How a Small Helical Binder Meets a TfoX/Sxy Family Protein

The target is a TfoX/Sxy family transcriptional regulator of competence genes from Verrucomicrobiales, and the sequence used here may be a single domain of it. Every structure and every effect on binding described below is the output of a prediction model, not of a laboratory experiment.

Target sequence: MTEDAALADRVADHFTVRAVAFETLKMMGGICFMIRGKMCVGVTRNRLMVRLDPALGDAPLARPGCVPMDLTGRRMKGFFFVHAEGHAEEEDLQGWLDLALEFNPRAKSAKSSKKAR

Starting binder sequence: ELSAEELYNLIIPLAWFARYLKEKYGDGIDFLEDPDEDDEDKAEDLRFFRSVAKRIIRALAKIDVEITLEEFLEYLSQ

A model of the two together, with the target as the first chain:
């Protein structure tokens, strides 16, 4: 079992305990957990990707192992990678997952925009 | 010149950005052509995506690995 498979199992276990319906999508270098048709949490190269409320700004960076998801100086707002230091302990991992779950219903997508009341 | 580690630091987040763009603009988004739409944000996102992809493709060409943007998009889907 690879490090990514083990981390993905830990993510799936948490969502199952929380009674969260999820689908997995194979991605370059890992797996993305889709919830309500939206990217929620990913696992890649022994890193957690989390999609958090953009209103948090840079606050997540204060936690160990958290870095911005940055592509040549352009940040994806609300997206972070969390290195092994930040997810090795179950309490730390579960904290990240719960933040991503909290944001997920409000995350925007093409489908949610069309169905706004 | 991009190192192997620098290439990884571009390829993986670019693939995840591509998935985000499909979510933002719909699964029917065309990464290969500029849209004829008046949506400047979408046009800028697609131009940015292609600029990063071209950097990666150019780096691969320097080591005699030739790949088209279409082939690269297929690779990113793995």
């Amino acid at each position: 079992m690879t490090e990514d498979a083990a981390l993905a199992d830990r993510v799936a276990d948490h969502f199952t305990v929380r009674a969260v319906a999820f689908e997995t999508l194979k991605m370059m270098g890992g797996i993305c957990f889709m919830i309500r048709g939206k990217m929620c949490v990913g696992v890649t190269r022994n890193r957690l990707m989390v999609r958090l409320d953009p209103a948090l700004g840079d606050a997540p960076l204060a936690r160990p192992g958290c870095v911005p998801m940055d592509l040549t100086g352009r940040r994806m707002k609300g997206f972070f990678f969390v290195h092994a230091e930040g997810h090795a302990e179950e309490e730390d991992l579960q904290g990240w997952l719960d933040l991503a779950l909290e944001f997920n219903p409000r995350a925007k997508s093409a489908k949610s925009s069309k169905k706004a009341r | 010149e991009l190192s192997a580690e620098e290439l990884y630091n571009l390829i993986i987040p670019l693939a995840w950005f591509a998935r985000y763009l499909k979510e933002k603009y719909g699964d029917g988004i065309d990464f290969l052509e500029d849209p004829d739409e008046d949506d400047e944000d979408k046009a800028e996102d697609l131009r940015f995506f292609r600029s990063v992809a071209k950097r990666i493709i150019r780096a691969l060409a320097k080591i005699d690995v030739e790949i088209t943007l279409e082939e690269f998009l297929e690779y990113l889907s793995q």

The starting design is a 78-residue minibinder with three helices, and its first helix does most of the work in the modelled complex. Near the middle of that helix, the binder's Trp16 touches a largely greasy group on the target: Met27, Ile31, Cys32, Met39, Met49 and Met69, along with Gly42 and Thr44. It also hydrogen-bonds to the backbone of Met28. Further along, the binder's Glu23 forms a salt bridge with the target's Arg51, hydrogen-bonds to the backbone of Met39, and pairs backbone to backbone with Ala110. Helix 2 adds Phe48 and Val52 against the target's Leu71, plus a salt bridge from Asp45 to Arg74. Helix 3 contributes Tyr75, which rests on Met28. This design is the first current lead, and each mutant is compared with whichever lead stands at the time.

What happens when two neighbors on helix 1 change together, Glu23Asn and Lys24Glu? The pair is neither favored nor disfavored by the calculation, and the lead stays as it is. Asn23 keeps the hydrogen bond to Met39's backbone but loses the salt bridge with the target's Arg51 and the backbone pairing with Ala110. Glu24, where a lysine had barely reached the target, now forms salt bridges with Arg51 and Lys108. Perhaps the negative charge lost at one position is made up at the next, though the pair alone cannot prove it.

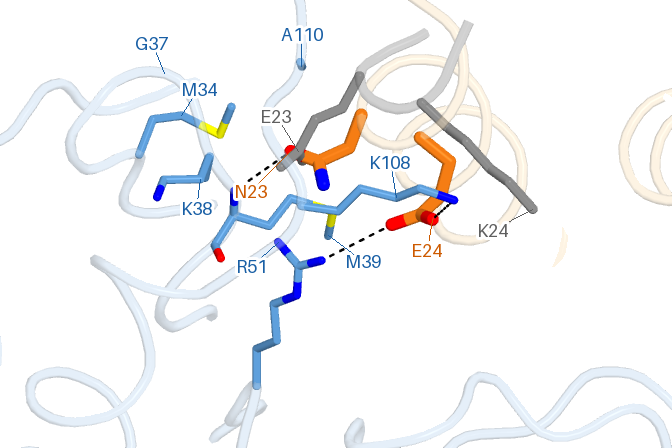
Close-up of Glu23Asn and Lys24Glu, with the old side chains in gray, the new ones in orange and target residues including Met39, Arg51, Lys108 and Ala110 in blue. Dashes in these pictures mark polar contacts in a single prediction; the text goes by what most predictions agree on, which may be fewer bonds.

And if Glu23Gln is made alone, with Lys24 left in place? This mutant is disfavored by the calculation, so the lead is kept. The glutamate had held Arg51, Met39, Lys38, Ser109 and Ala110; the model cannot place the glutamine with any confidence. Glutamine is close to glutamate in size but has no charge, so the likely cost is the lost attraction to the target's positive Arg51.

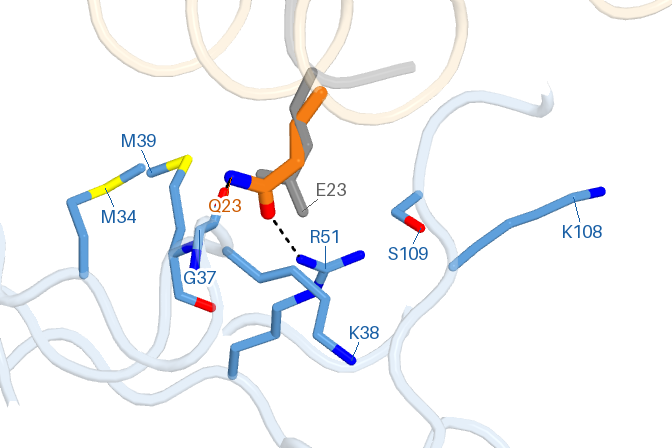
Close-up of Glu23Gln, with target residues including Lys38, Met39, Arg51 and Ser109.

Can helix 2 use a much larger side chain, in a mutant that joins Val52Trp with Leu76Val on helix 3? The calculation sees no real difference, and neither substitution is carried forward. Trp52 touches the same two target residues as the valine did, Leu71 and Thr72, while residue 76 stays at the margin of Met28. Elsewhere, Tyr8 gains contacts with Met28 and Gly29, and Tyr20 reaches Arg51. The added bulk at 52 seems to find nothing new to hold.

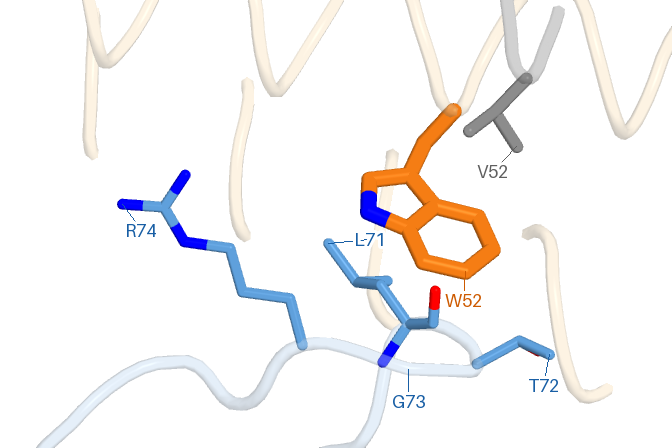
Close-up of Val52Trp, with the target's Leu71, Thr72, Gly73 and Arg74.

Does helix 3 need its aromatic ring, or will Tyr75Ile do? The mutant comes out level with the current lead, which does not change. Tyr75 rests on the target's Met28, and the smaller isoleucine only grazes it. That single contact probably contributes little to the prediction.

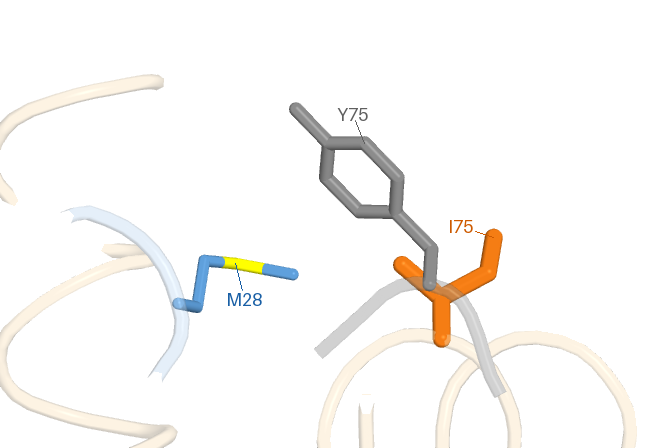
Close-up of Tyr75Ile, with the target's Met28.

What does the positive charge at position 19 of helix 1 contribute, if Arg19Gln removes it? Nothing the calculation can detect: the substitution is neither favored nor disfavored, and the arginine stays. Gln19 lies against the same three target residues, Leu25, Met27 and Met39. Since these are all uncharged, a charge here is plausibly dispensable.

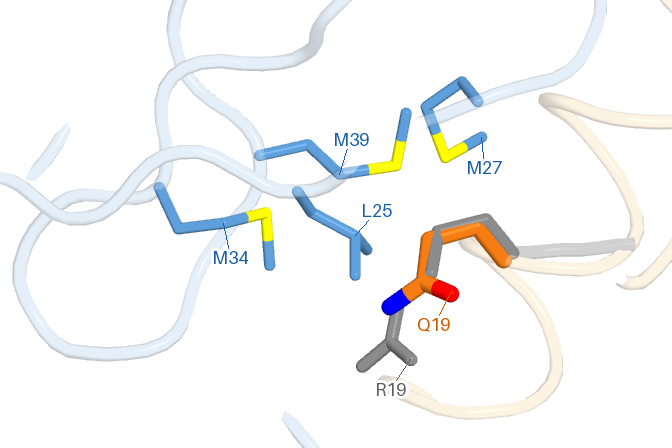
Close-up of Arg19Gln, with the target's Leu25, Met27, Met34 and Met39.

How does the interface respond to a slightly smaller greasy residue, Ile12Val, on helix 1? This mutant ranks about even with the lead and is not adopted. Ile12 touches the target's Thr44 and Arg45, whereas Val12 touches Met28 instead, and Trp16 picks up Gly30. One modest set of contacts replaces another, which may be why little changes.

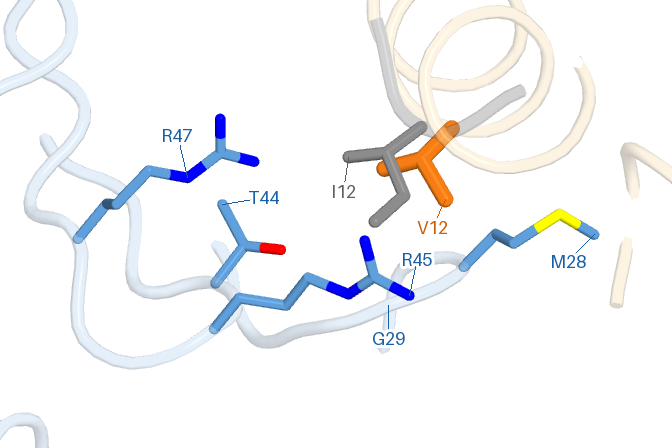
Close-up of Ile12Val, with target residues including Met28, Thr44 and Arg45.

Is the hydroxyl of Tyr8 worth keeping, or does Tyr8Phe serve as well? It serves about equally well by the calculation, and the lead remains unchanged. The tyrosine lies against the target's Arg45, a contact that becomes marginal with phenylalanine. Neither the hydroxyl nor that contact appears to weigh much here.

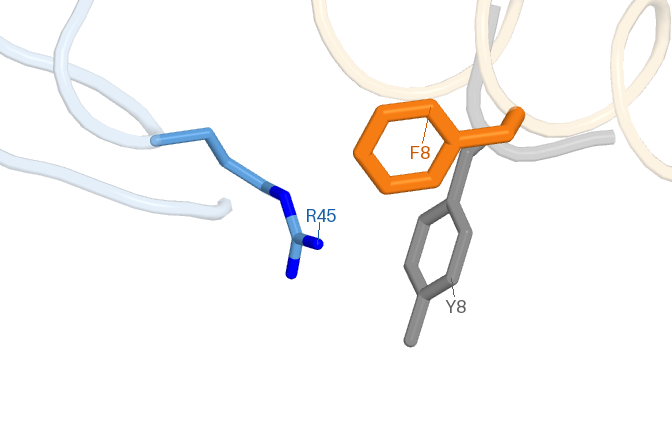
Close-up of Tyr8Phe, with the target's Arg45.

If position 19 can lose its charge, would it prefer a fully greasy side chain, as in Arg19Met? No preference emerges; the mutant is on a par with the lead, and Arg19 is retained. Met19 keeps Met27 and Met39 but trades Leu25 for Met34, while nearby Ile12 moves from Arg45 to Met28. As with glutamine, an uncharged side chain can apparently occupy this spot without a predicted gain or loss.

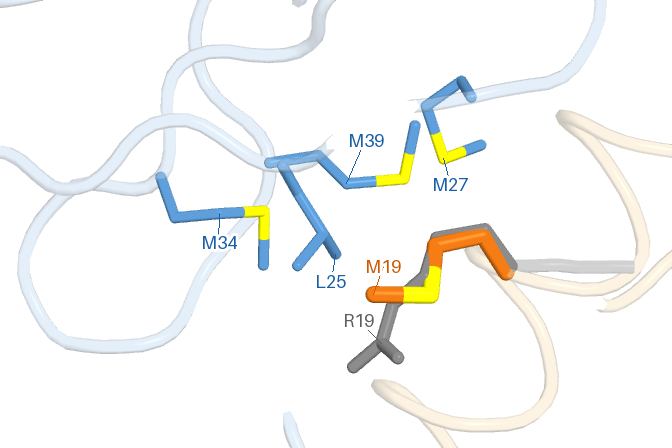
Close-up of Arg19Met, with the target's Leu25, Met27, Met34 and Met39.

What if position 12 grows instead, with Ile12Tyr and Lys24Arg made together? The calculation neither favors nor disfavors the pair, and neither change is kept. Tyr12 reaches the target's Met28, Gly29 and Arg45, giving up Thr44. Arg24 sits near Lys108, which carries the same positive charge, so any benefit at 12 might be offset at 24; the pair cannot settle that.

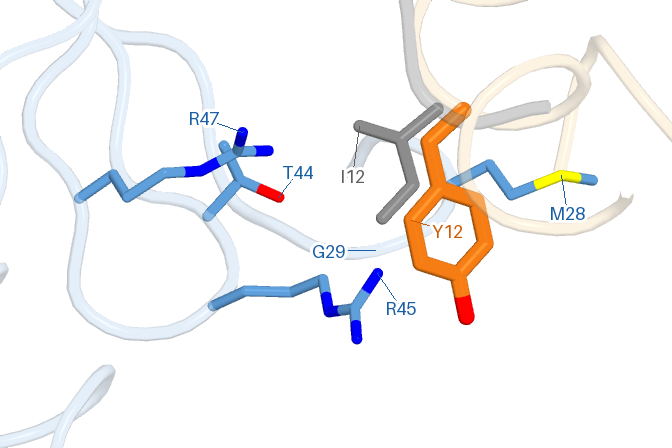
Close-up of Ile12Tyr, with target residues including Met28, Gly29 and Arg45.

What becomes of the middle of helix 1 when its largest side chain is replaced, Trp16Tyr? The substitution is favored by the calculation, and the mutant becomes the current lead. Tyr16 touches fewer target residues than the tryptophan did, holding Met27, Met49 and Met69 and adding Phe81. It gives up the hydrogen bond to Met28's backbone and forms one with Thr44. A smaller ring that is still aromatic, with a polar group to offer, may suit this mixed patch better.

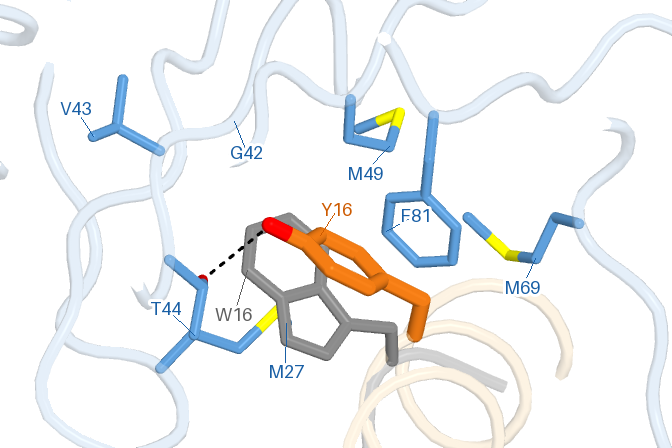
Close-up of Trp16Tyr, with target residues including Met27, Thr44, Met49, Met69 and Phe81.

Now carrying Tyr16, how does the design take Glu23Asp together with Phe48Tyr on helix 2? Badly: the pair is strongly disfavored by the calculation, and the lead stands. Asp23 retains the salt bridge with Arg51 and the backbone hydrogen bonds but no longer touches Met39's side. Tyr48 keeps Leu71 and Arg74 and even adds hydrogen bonds to Leu71's backbone and to Thr72. The listed contacts do not account for so large a drop, and the pair does not show which substitution is responsible.

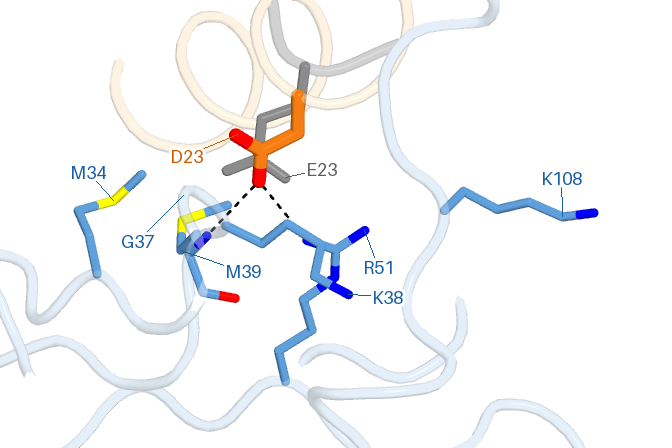
Close-up of Glu23Asp, with target residues including Lys38, Met39, Arg51 and Lys108.

What follows from changing the charge pattern of helix 1 at two places, Asn9Glu and Lys24Leu? The pair is favored by the calculation, and both substitutions enter the current lead. Asn9 had a hydrogen bond to the target's Arg47; Glu9 forms salt bridges with both Arg45 and Arg47. Leu24 now rests on Lys108, where the lysine barely reached the target. Placing a negative charge beside two arginines and removing a positive one near Lys108 both make sense, but the credit cannot be divided between them.

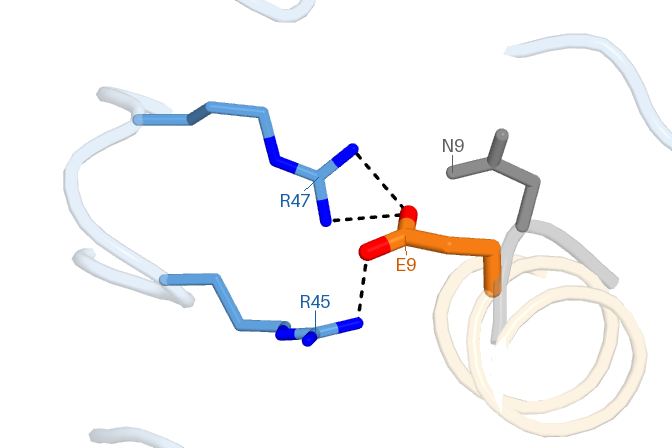
Close-up of Asn9Glu, with the target's Arg45 and Arg47.

Does Glu23Asp fare any differently on its own, in this newer lead? It is still disfavored by the calculation, so Glu23 remains. The aspartate again holds Arg51, Lys38 and the backbone hydrogen bonds, and again loses its touch on Met39. Aspartate has the same charge but is shorter, so the reach of glutamate probably matters as well as its charge.

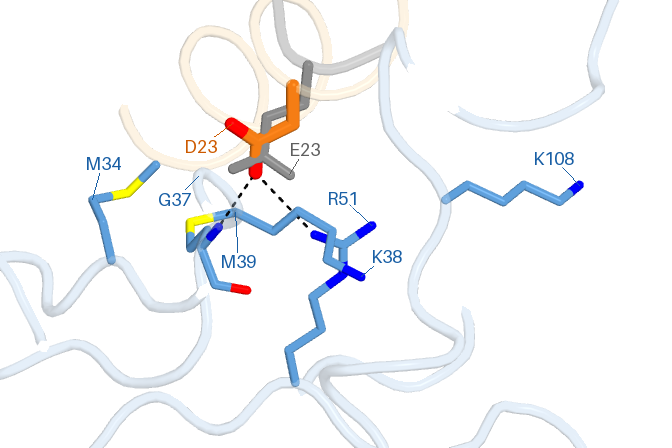
Close-up of Glu23Asp in the newer lead, with target residues including Lys38, Met39 and Arg51.

What does Pro13Thr do within helix 1? It is favored by the calculation, and Thr13 joins the current lead. The contacts do not explain why: the proline touches the target's Met69 and Leu71, the threonine only Leu71, and Glu9 and Tyr20 each lose a contact as well. The gain must come from something the contact pattern does not show.

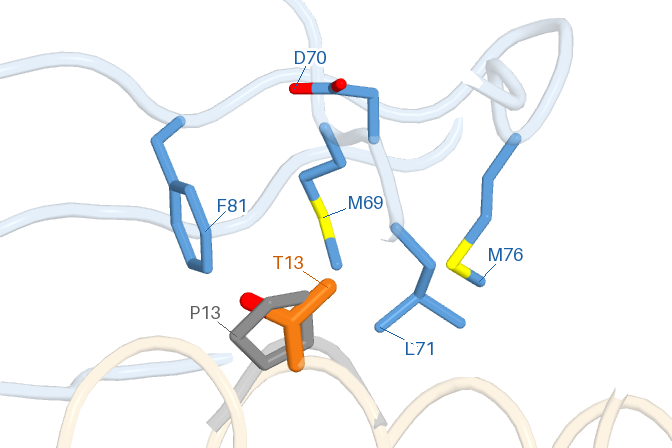
Close-up of Pro13Thr, with target residues including Met69 and Leu71.

How does the lower part of helix 1 tolerate Tyr20Phe combined with Glu23Gln? The pair is disfavored by the calculation, and the lead is unchanged. Phe20 actually touches more of the target, adding Met39 and Arg51 to Phe79. Gln23 keeps hydrogen bonds to Arg51 and to Met39's backbone, but has no charge with which to form a salt bridge. That loss is a reasonable suspect, given how Glu23Gln fares alone, though Tyr20Phe is not tested separately.

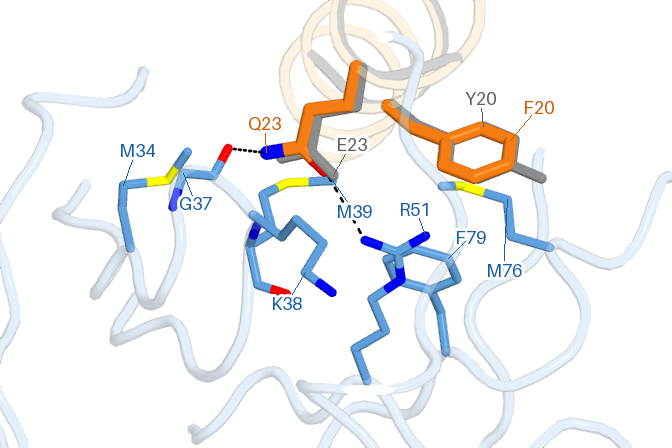
Close-up of Tyr20Phe and Glu23Gln, with target residues including Met39, Arg51 and Phe79.

Can a charged side chain stand in for an aromatic one in Phe17Lys? The calculation rates the mutant about equal to the lead, and Phe17 is kept. Lys17 still lies along the target's Leu71 and Met76, and the salt bridge to Arg74 passes from the binder's Asp45 to its Glu44. Lysine's long carbon chain plausibly covers the same greasy surface.

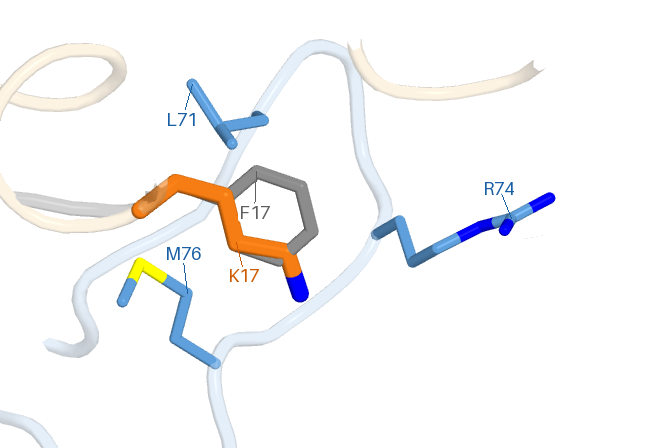
Close-up of Phe17Lys, with the target's Leu71, Arg74 and Met76.

What about residues near the end of helix 1 and in the loop beyond, Tyr25Ala with Asp27Leu? This pair is strongly disfavored by the calculation and goes no further. Yet residue 25 only brushes Ala110 before and after, and residue 27 has no steady contact with the target in either form. The interface offers no explanation, and the two effects cannot be separated.

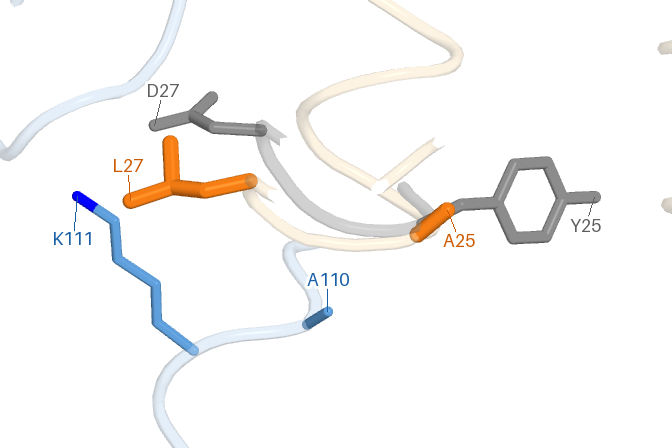
Close-up of Tyr25Ala and Asp27Leu, with the target's Ala110 and Lys111.

And what of two positions away from the target, Asp30Asn in a loop and Asp41Glu in helix 2? The outcome is neutral, and the lead keeps both aspartates. Neither position has a steady contact with the target in either form, which fits the lack of any clear effect.

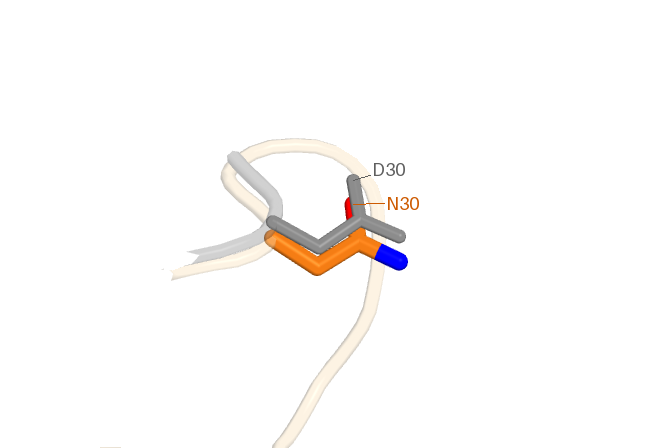
Close-up of Asp30Asn, with no target residue close enough to be drawn.

Does Tyr75Ile matter more now that helix 1 has changed? It does not: the substitution is again neither favored nor disfavored by the calculation, and Tyr75 stays. As in the starting design, the tyrosine rests on Met28 and the isoleucine barely meets it. The contact still seems to be a minor one.

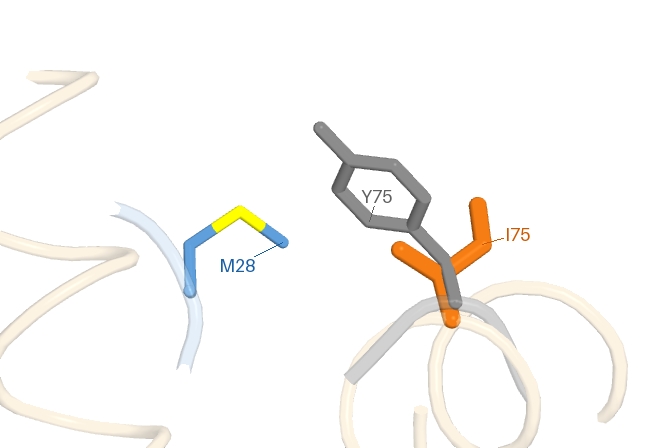
Close-up of Tyr75Ile in the later lead, with the target's Met28.

The overall best is therefore the lead carrying Asn9Glu, Pro13Thr, Trp16Tyr and Lys24Leu, and the calculation favors it strongly over the starting design.

Final binder sequence: ELSAEELYELIITLAYFARYLKELYGDGIDFLEDPDEDDEDKAEDLRFFRSVAKRIIRALAKIDVEITLEEFLEYLSQ

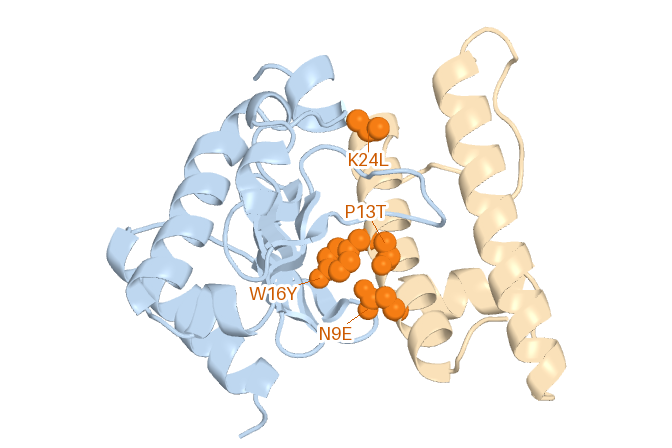
The whole final complex, with the target in pale blue, the binder in pale orange and the side chains that differ from the start as orange spheres.

What, then, does this target want from a binder? The predictions favor a first helix that carries most of the interface. Position 23 is the most demanding: glutamate suits Arg51 and Met39, glutamine and aspartate are each disfavored alone, and asparagine holds level only alongside a new glutamate at 24. At position 16, among the target's methionines and Phe81, tyrosine is preferred to tryptophan. Near Arg45 and Arg47, a negative side chain at 9 looks suitable, as does a greasy one at 24 beside Lys108, though those two are tested only together. Threonine is preferred to proline at 13, for reasons the contacts leave open.

Other positions are more forgiving. Position 19 accepts arginine, glutamine or methionine, 17 accepts phenylalanine or lysine, 8 accepts tyrosine or phenylalanine, and 75 accepts tyrosine or isoleucine. Position 12 accepts valine, and position 52 appears to accept tryptophan, as 12 does tyrosine, though those larger residues are tried only with a partner.

The predictions advise against neutralizing or shortening Glu23. They also urge caution with Phe48Tyr and with changing Tyr25 and Asp27, since each belongs to a strongly disfavored pair whose blame is unassigned. Finally, more contacts do not guarantee a better prediction: Tyr16 and Thr13 both touch less of the target than the residues they replace, and both are favored.